Student: The target is the ribosomal biogenesis protein NOP56 from Nitrososphaerota.

Target sequence: MESLAKQILNLFELRKNLEEHVNEQMEEEAPNISAILGTAVGARILAHAGSLKRLAMMPASTIQILGAEKALFRSLKTGANPPKHGILFQHAAVHAAPRWQRGKIARAVAAKAAIAARVDIFKGGLNEMLLDKLNVRIKEIADKYKEPVIKESKPEPKVKRKKSGRFMKRKRKNFGR

Starting minibinder: MRKRRRVRKARKKVRELLEYLERLLERIEGGGEGRRILRNLAREILELARIYLRLLEESEEREEEEQ

Predicted structure:
Amino acid sequence: MESLAKQILNLFELRKNLEEHVNEQMEEEAPNISAILGTAVGARILAHAGSLKRLAMMPASTIQILGAEKALFRSLKTGANPPKHGILFQHAAVHAAPRWQRGKIARAVAAKAAIAARVDIFKGGLNEMLLDKLNVRIKEIADKYKEPVIKESKPEPKVKRKKSGRFMKRKRKNFGR
Amino acid sequence: MRKRRRVRKARKKVRELLEYLERLLERIEGGGEGRRILRNLAREILELARIYLRLLEESEEREEEEQ
């Protein structure tokens, strides 16, 4: 029987080796996703989507909030503001950005990730233009929104904002089913 | 062909790893810092293994569609 310390060390090595295999597989199967998101964030996004095919079919707005489903569900029930990002918060450009830019950058990253997934599902090879375009867009956001937007002290009625979900209980059932 | 066989071997090993990790998590009982670390590591590896399995399955499906 191995000691607890040895079992922990063995699991550390197993994790390291498995991470290397995941990175290699991501570069091979999804080079554009890897270029846009990095292999670690890309692998987590892909796993959350379920497959590259499913990810390629998702609109960018869905990709933007993958991993924030609890916050999204809460916003639909309470009328709170929807999440601006989920797993994509771990993207280097999103995480490093000032708070007022993060939603816009996450949206830009998600838009390029959607295109990247489509290129990868068709085995189109690395398209370096996608990353270049993303970097241009990130710079545009940084230049346009250098300062936080300071709202005047007029309050907005945000509390108790109702979603249309309850009113969709009629025969339509599209929100209450 | 050699890639297809490599991927199939990797999938088998990952499935065995998933079973091992699930059984390990069931057997880890009690408190203490060491067992907490072991449990957390096993869960992290389980998540990574599931990710890797999905990547391997995707690779095999795409190769079959091209053949």

Every structure here is predicted, and every outcome is inferred from those structures rather than measured.

What does E44I+I45L+L48A do?

Tutor: It makes the binder less likely to bind, by the model. In its second helix, Ile44 packs against target Arg15 where glutamate formed a salt bridge. Leu45 keeps the same partners, while the small Ala48 retains target Leu18 but loses Glu19. No single change can be blamed, since all three come together.

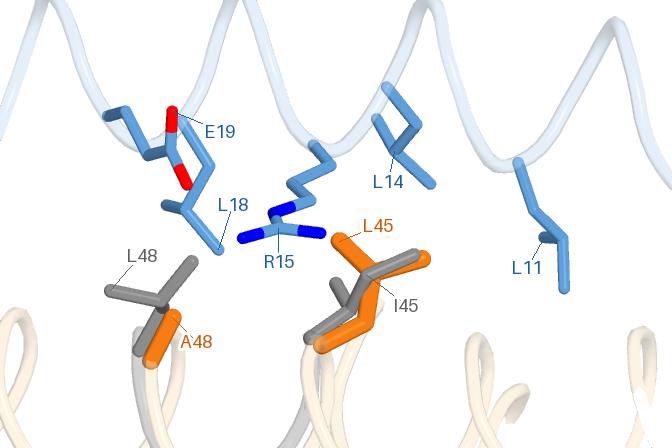
I45L and L48A near target Leu11, Leu14, Arg15, Leu18 and Glu19, with old side chains gray, new ones orange and target residues blue. Throughout, dashed lines are the polar contacts of just the one model drawn; some don't hold up in repeat predictions, and the text doesn't count them.

Student: What about Y52L+R62Q+E66D?

Tutor: The model rates this variant less likely to bind than the start, which remains the current lead. Binder Leu52 loses target Leu18 and Gln25. Gln62 gives up a salt bridge to target Glu29 and a hydrogen bond to the Asp120 backbone, and Asp66 no longer pairs with target Lys123.

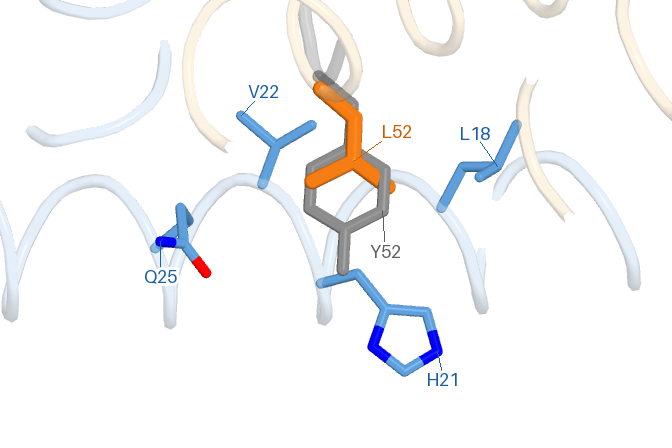
Y52L beside target Leu18, His21, Val22 and Gln25.

Student: And Y52L alone?

Tutor: Binding is again predicted to be less likely. Binder Tyr52 spans target Leu18, His21, Val22 and Gln25, whereas leucine reaches only the middle two. The long aromatic side chain probably covers this stretch of target helix better.

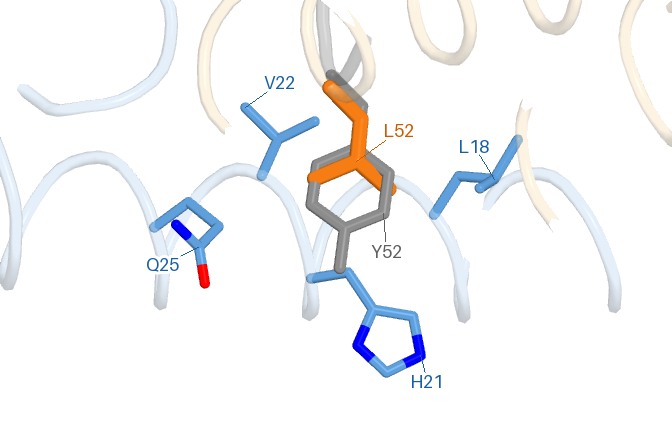
Y52L alone, with target Leu18, His21, Val22 and Gln25.

Student: How does L17F fare, in the binder's first helix?

Tutor: It is far less likely to bind, by the model. Both leucine and phenylalanine rest against target Leu14, so the contacts don't explain the large drop. The rigid ring may fit poorly there.

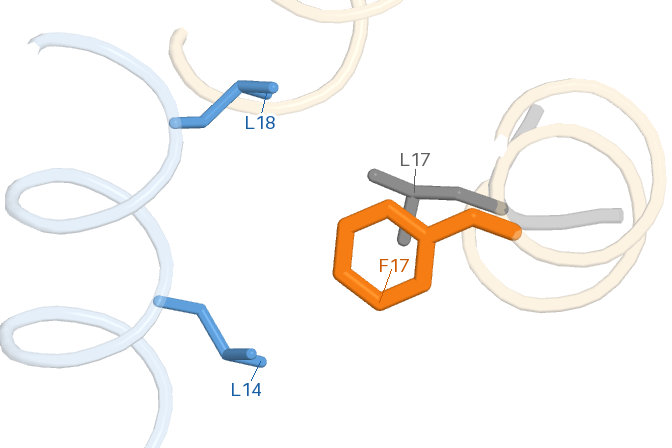
L17F beside target Leu14 and Leu18.

Student: What happens with G34W?

Tutor: The prediction is that it is less likely to bind. Gly34, in the binder's second helix, only grazes target Leu4 and Ile8, and tryptophan packs against both. That leaves the setback unexplained, but shows that added hydrophobic contact need not help.

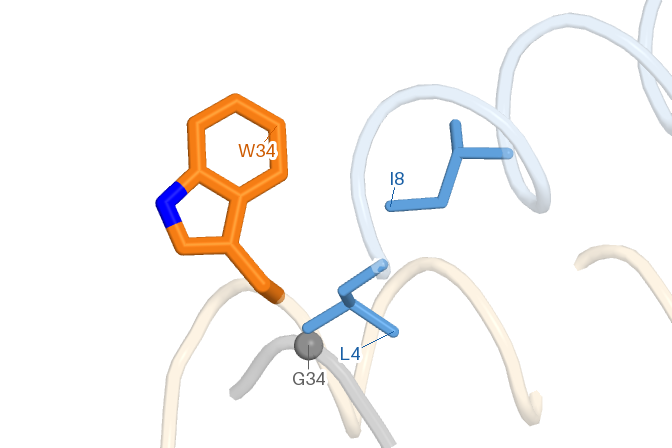
G34W beside target Leu4 and Ile8.

Student: And L38F?

Tutor: Binding becomes much less likely in the model. Binder Leu38 nestles among target Leu4, Gln7, Ile8 and Leu11. Phenylalanine loses Gln7, and farther along, binder Tyr52 loses target Leu18. The ring perhaps shifts how the whole helix sits.

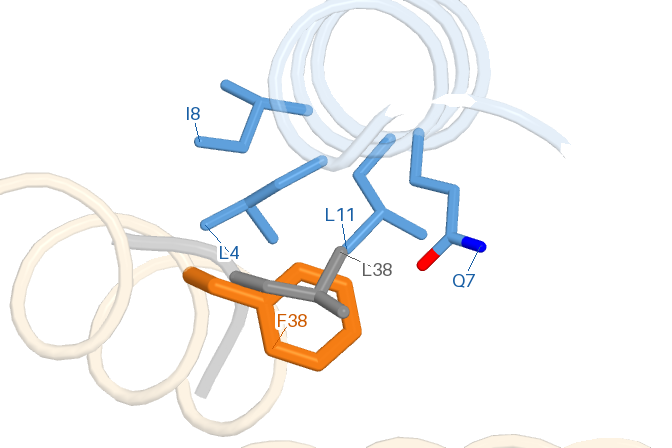
L38F among target Leu4, Gln7, Ile8 and Leu11.

Student: What does E44Q do?

Tutor: It leaves the design about as likely to bind, by the model. The salt bridge to target Arg15 becomes a hydrogen bond, suggesting that a neutral polar partner serves this arginine about equally well. The change isn't kept.

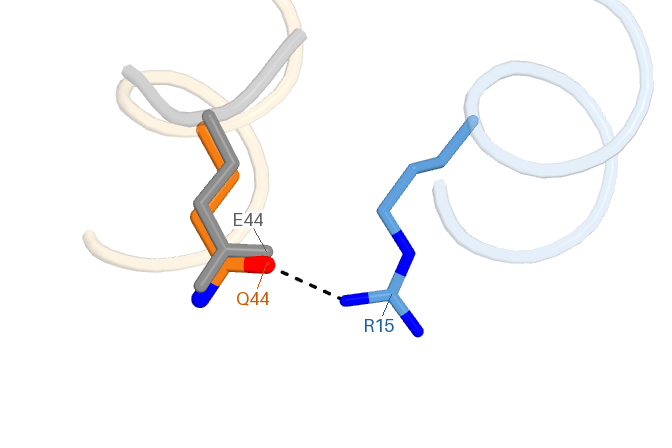
E44Q beside target Arg15.

Student: And the charge reversal E47K?

Tutor: The predicted likelihood of binding is essentially unchanged. Binder Glu47 pairs with target Arg44, while lysine finds no lasting partner. That salt bridge seems dispensable, as solvent-exposed ones often are. The current lead keeps Glu47.

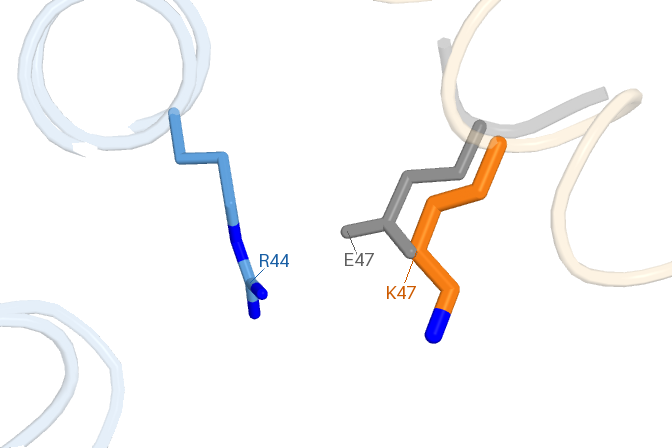
E47K near target Arg44.

Student: How about Y52P?

Tutor: This variant is less likely to bind, according to the model. Proline keeps target His21, Val22 and Gln25 but, like leucine, loses Leu18. It also tends to distort helices, which may explain shifts elsewhere, such as binder Leu17 leaving target Leu14 and binder Ser59 losing its hydrogen bond to target Glu29.

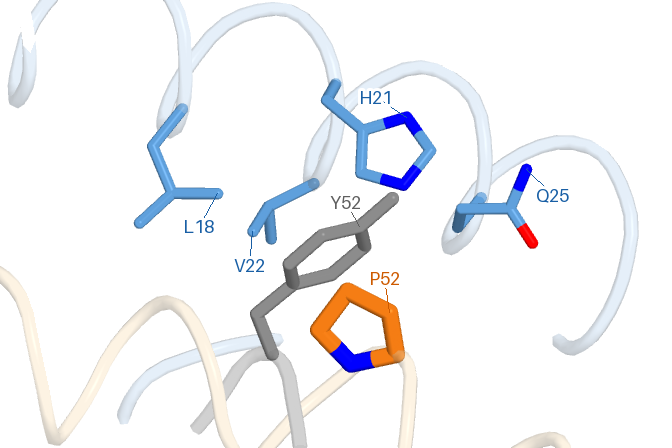
Y52P beside target Leu18, His21, Val22 and Gln25.

Student: What comes of I45Y?

Tutor: By the model, it is far less likely to bind. Binder Ile45 sits mid-interface against target Leu11, Leu14 and Arg15. With tyrosine, the binder cannot be placed reliably, so there are no new contacts to interpret. Plausibly the site has no room for a large ring with a polar tip.

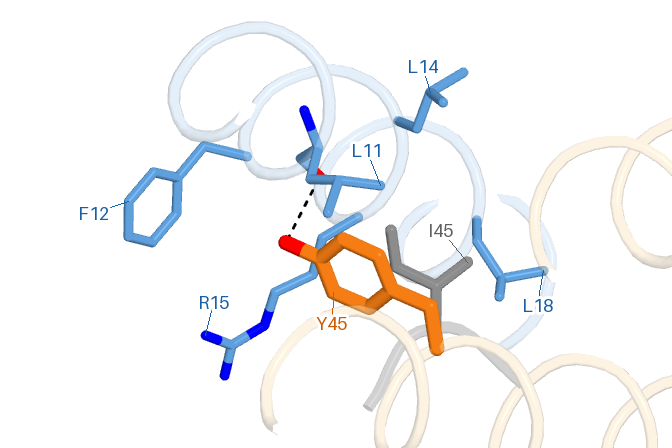
I45Y with target Leu11, Phe12, Leu14, Arg15 and Leu18.

Student: What comes of E58D?

Tutor: By the model, it is more likely to bind, and it becomes the current lead. Late in the binder's second helix, Glu58 rests on target Leu52. The shorter aspartate instead hydrogen-bonds to that residue's backbone and lies against Ser51 in the adjoining target loop. Binder Arg54 also gains packing against target Ala47 and Gly50, and binder Arg62 is no longer close to the like-charged target Lys123. The shorter side chain probably lets this end settle more snugly.

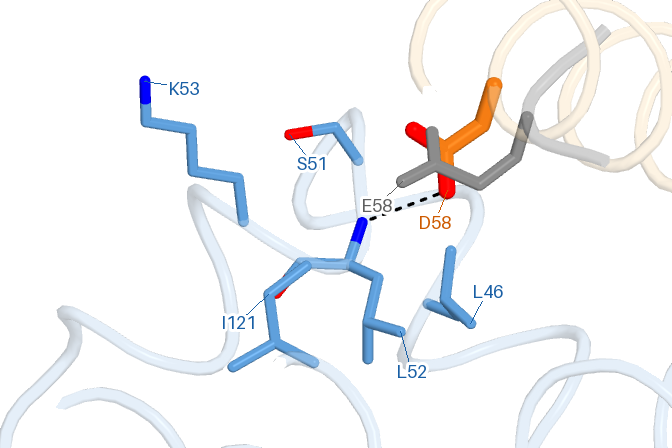
E58D with target Leu46, Ser51, Leu52, Lys53 and Ile121.

Student: And adding A49V to that?

Tutor: The model finds it less likely to bind than the current lead. Binder Ala49 only brushes target Leu18, and valine makes fuller contact, so the contacts offer no clear cause. Crowding or valine's weaker helix preference could be responsible.

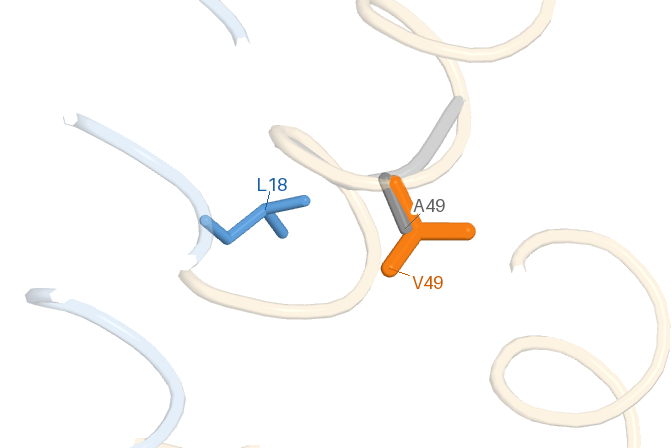
A49V beside target Leu18.

Student: What about E66D as a single change?

Tutor: It is predicted to be about as likely to bind as the current lead, and isn't carried forward. Near the binder's C-terminus, either acid forms a salt bridge with target Lys123 in this background, so length seems to matter little.

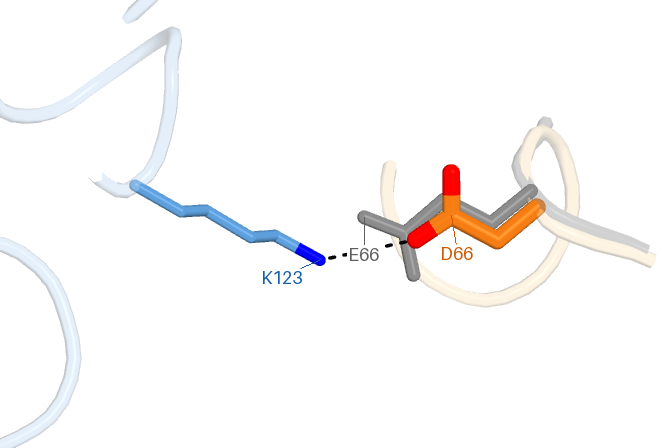
E66D beside target Lys123.

Student: How does V7L+I37F+L48I fare?

Tutor: It is more likely to bind, by the model, and all three changes join E58D in the current lead. Binder Leu7 lightly touches target Gln25, where valine had no consistent contact. Phe37 keeps target Ile8 and adds Phe12, a plausible aromatic pairing. Ile48 keeps target Leu18 and trades Glu19 and Val22 for Arg15. Elsewhere, binder Leu17 gains target Leu18, and binder Ser59 moves its hydrogen bond from target Glu29 to Gln25. No variant isolates which change helps.

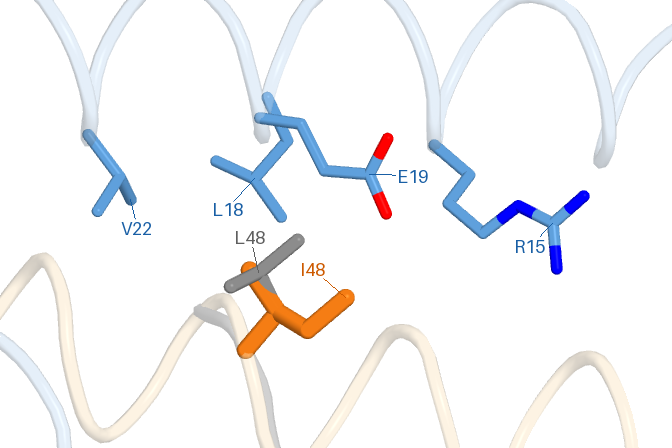
L48I with target Arg15, Leu18, Glu19 and Val22.

Student: And R6P+R54L+D58E?

Tutor: Modelled binding is far less likely than for the current lead. Pro6 removes a salt bridge to target Glu28 and may disturb the binder's first helix. Leu54 scarcely reaches target Ala47, whereas arginine packed against Ala47 and Gly50 and hydrogen-bonded to the Gly50 backbone. Glu58 keeps the bond to the target Leu52 backbone but loses Ser51. Their shares of the loss can't be separated.

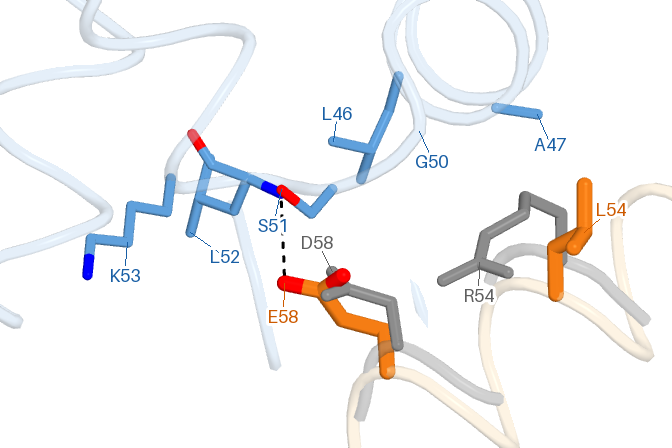
D58E and R54L near target Ala47, Gly50, Ser51 and Leu52.

Student: Which design is best overall?

Tutor: The one carrying V7L+I37F+L48I+E58D. By the model, it is far more likely to bind than the start, and its interface is predicted with confidence.

Its sequence: MRKRRRLRKARKKVRELLEYLERLLERIEGGGEGRRFLRNLAREILEIARIYLRLLEDSEEREEEEQ

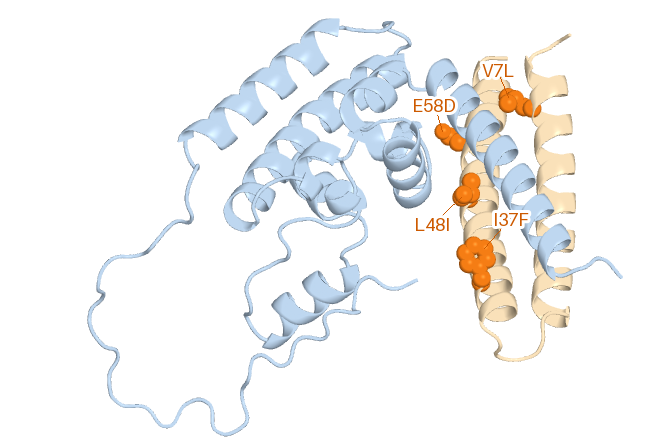
The whole final complex, with the target pale blue, the binder pale orange and side chains that differ from the start as orange spheres.

Student: So what does this target want from a binder?

Tutor: The predictions favor a closely fitted hydrophobic stripe along the target helix running from Leu4 to Gln25. Binder Leu17, Leu38 and Ile45 do better as aliphatic side chains than as aromatic rings, position 52 prefers the reach of tyrosine, and position 49 prefers alanine to valine. Binder Leu24, Leu41, Ile51 and Leu55 also supply packing, though they are untested. Leu7, Phe37 and Ile48 are favored as a set.

At the target loop around Gly50 and Ser51, the predictions favor polar side chains that bond to backbone: the short Asp58 and, less certainly, Arg54. The salt bridges from binder Glu44 and Glu47 each appear dispensable. Those from binder Lys3, Arg6 and Arg62 to the target's acidic Glu28 and Glu29 patch remain in the best design, but none is tested alone.

The predictions count most heavily against aromatic rings at binder positions 17, 38 and 45, and against the combination R6P+R54L+D58E. They also disfavor tryptophan at 34, valine at 49, and leucine or proline at 52. On this surface, they reward a matching shape over extra bulk.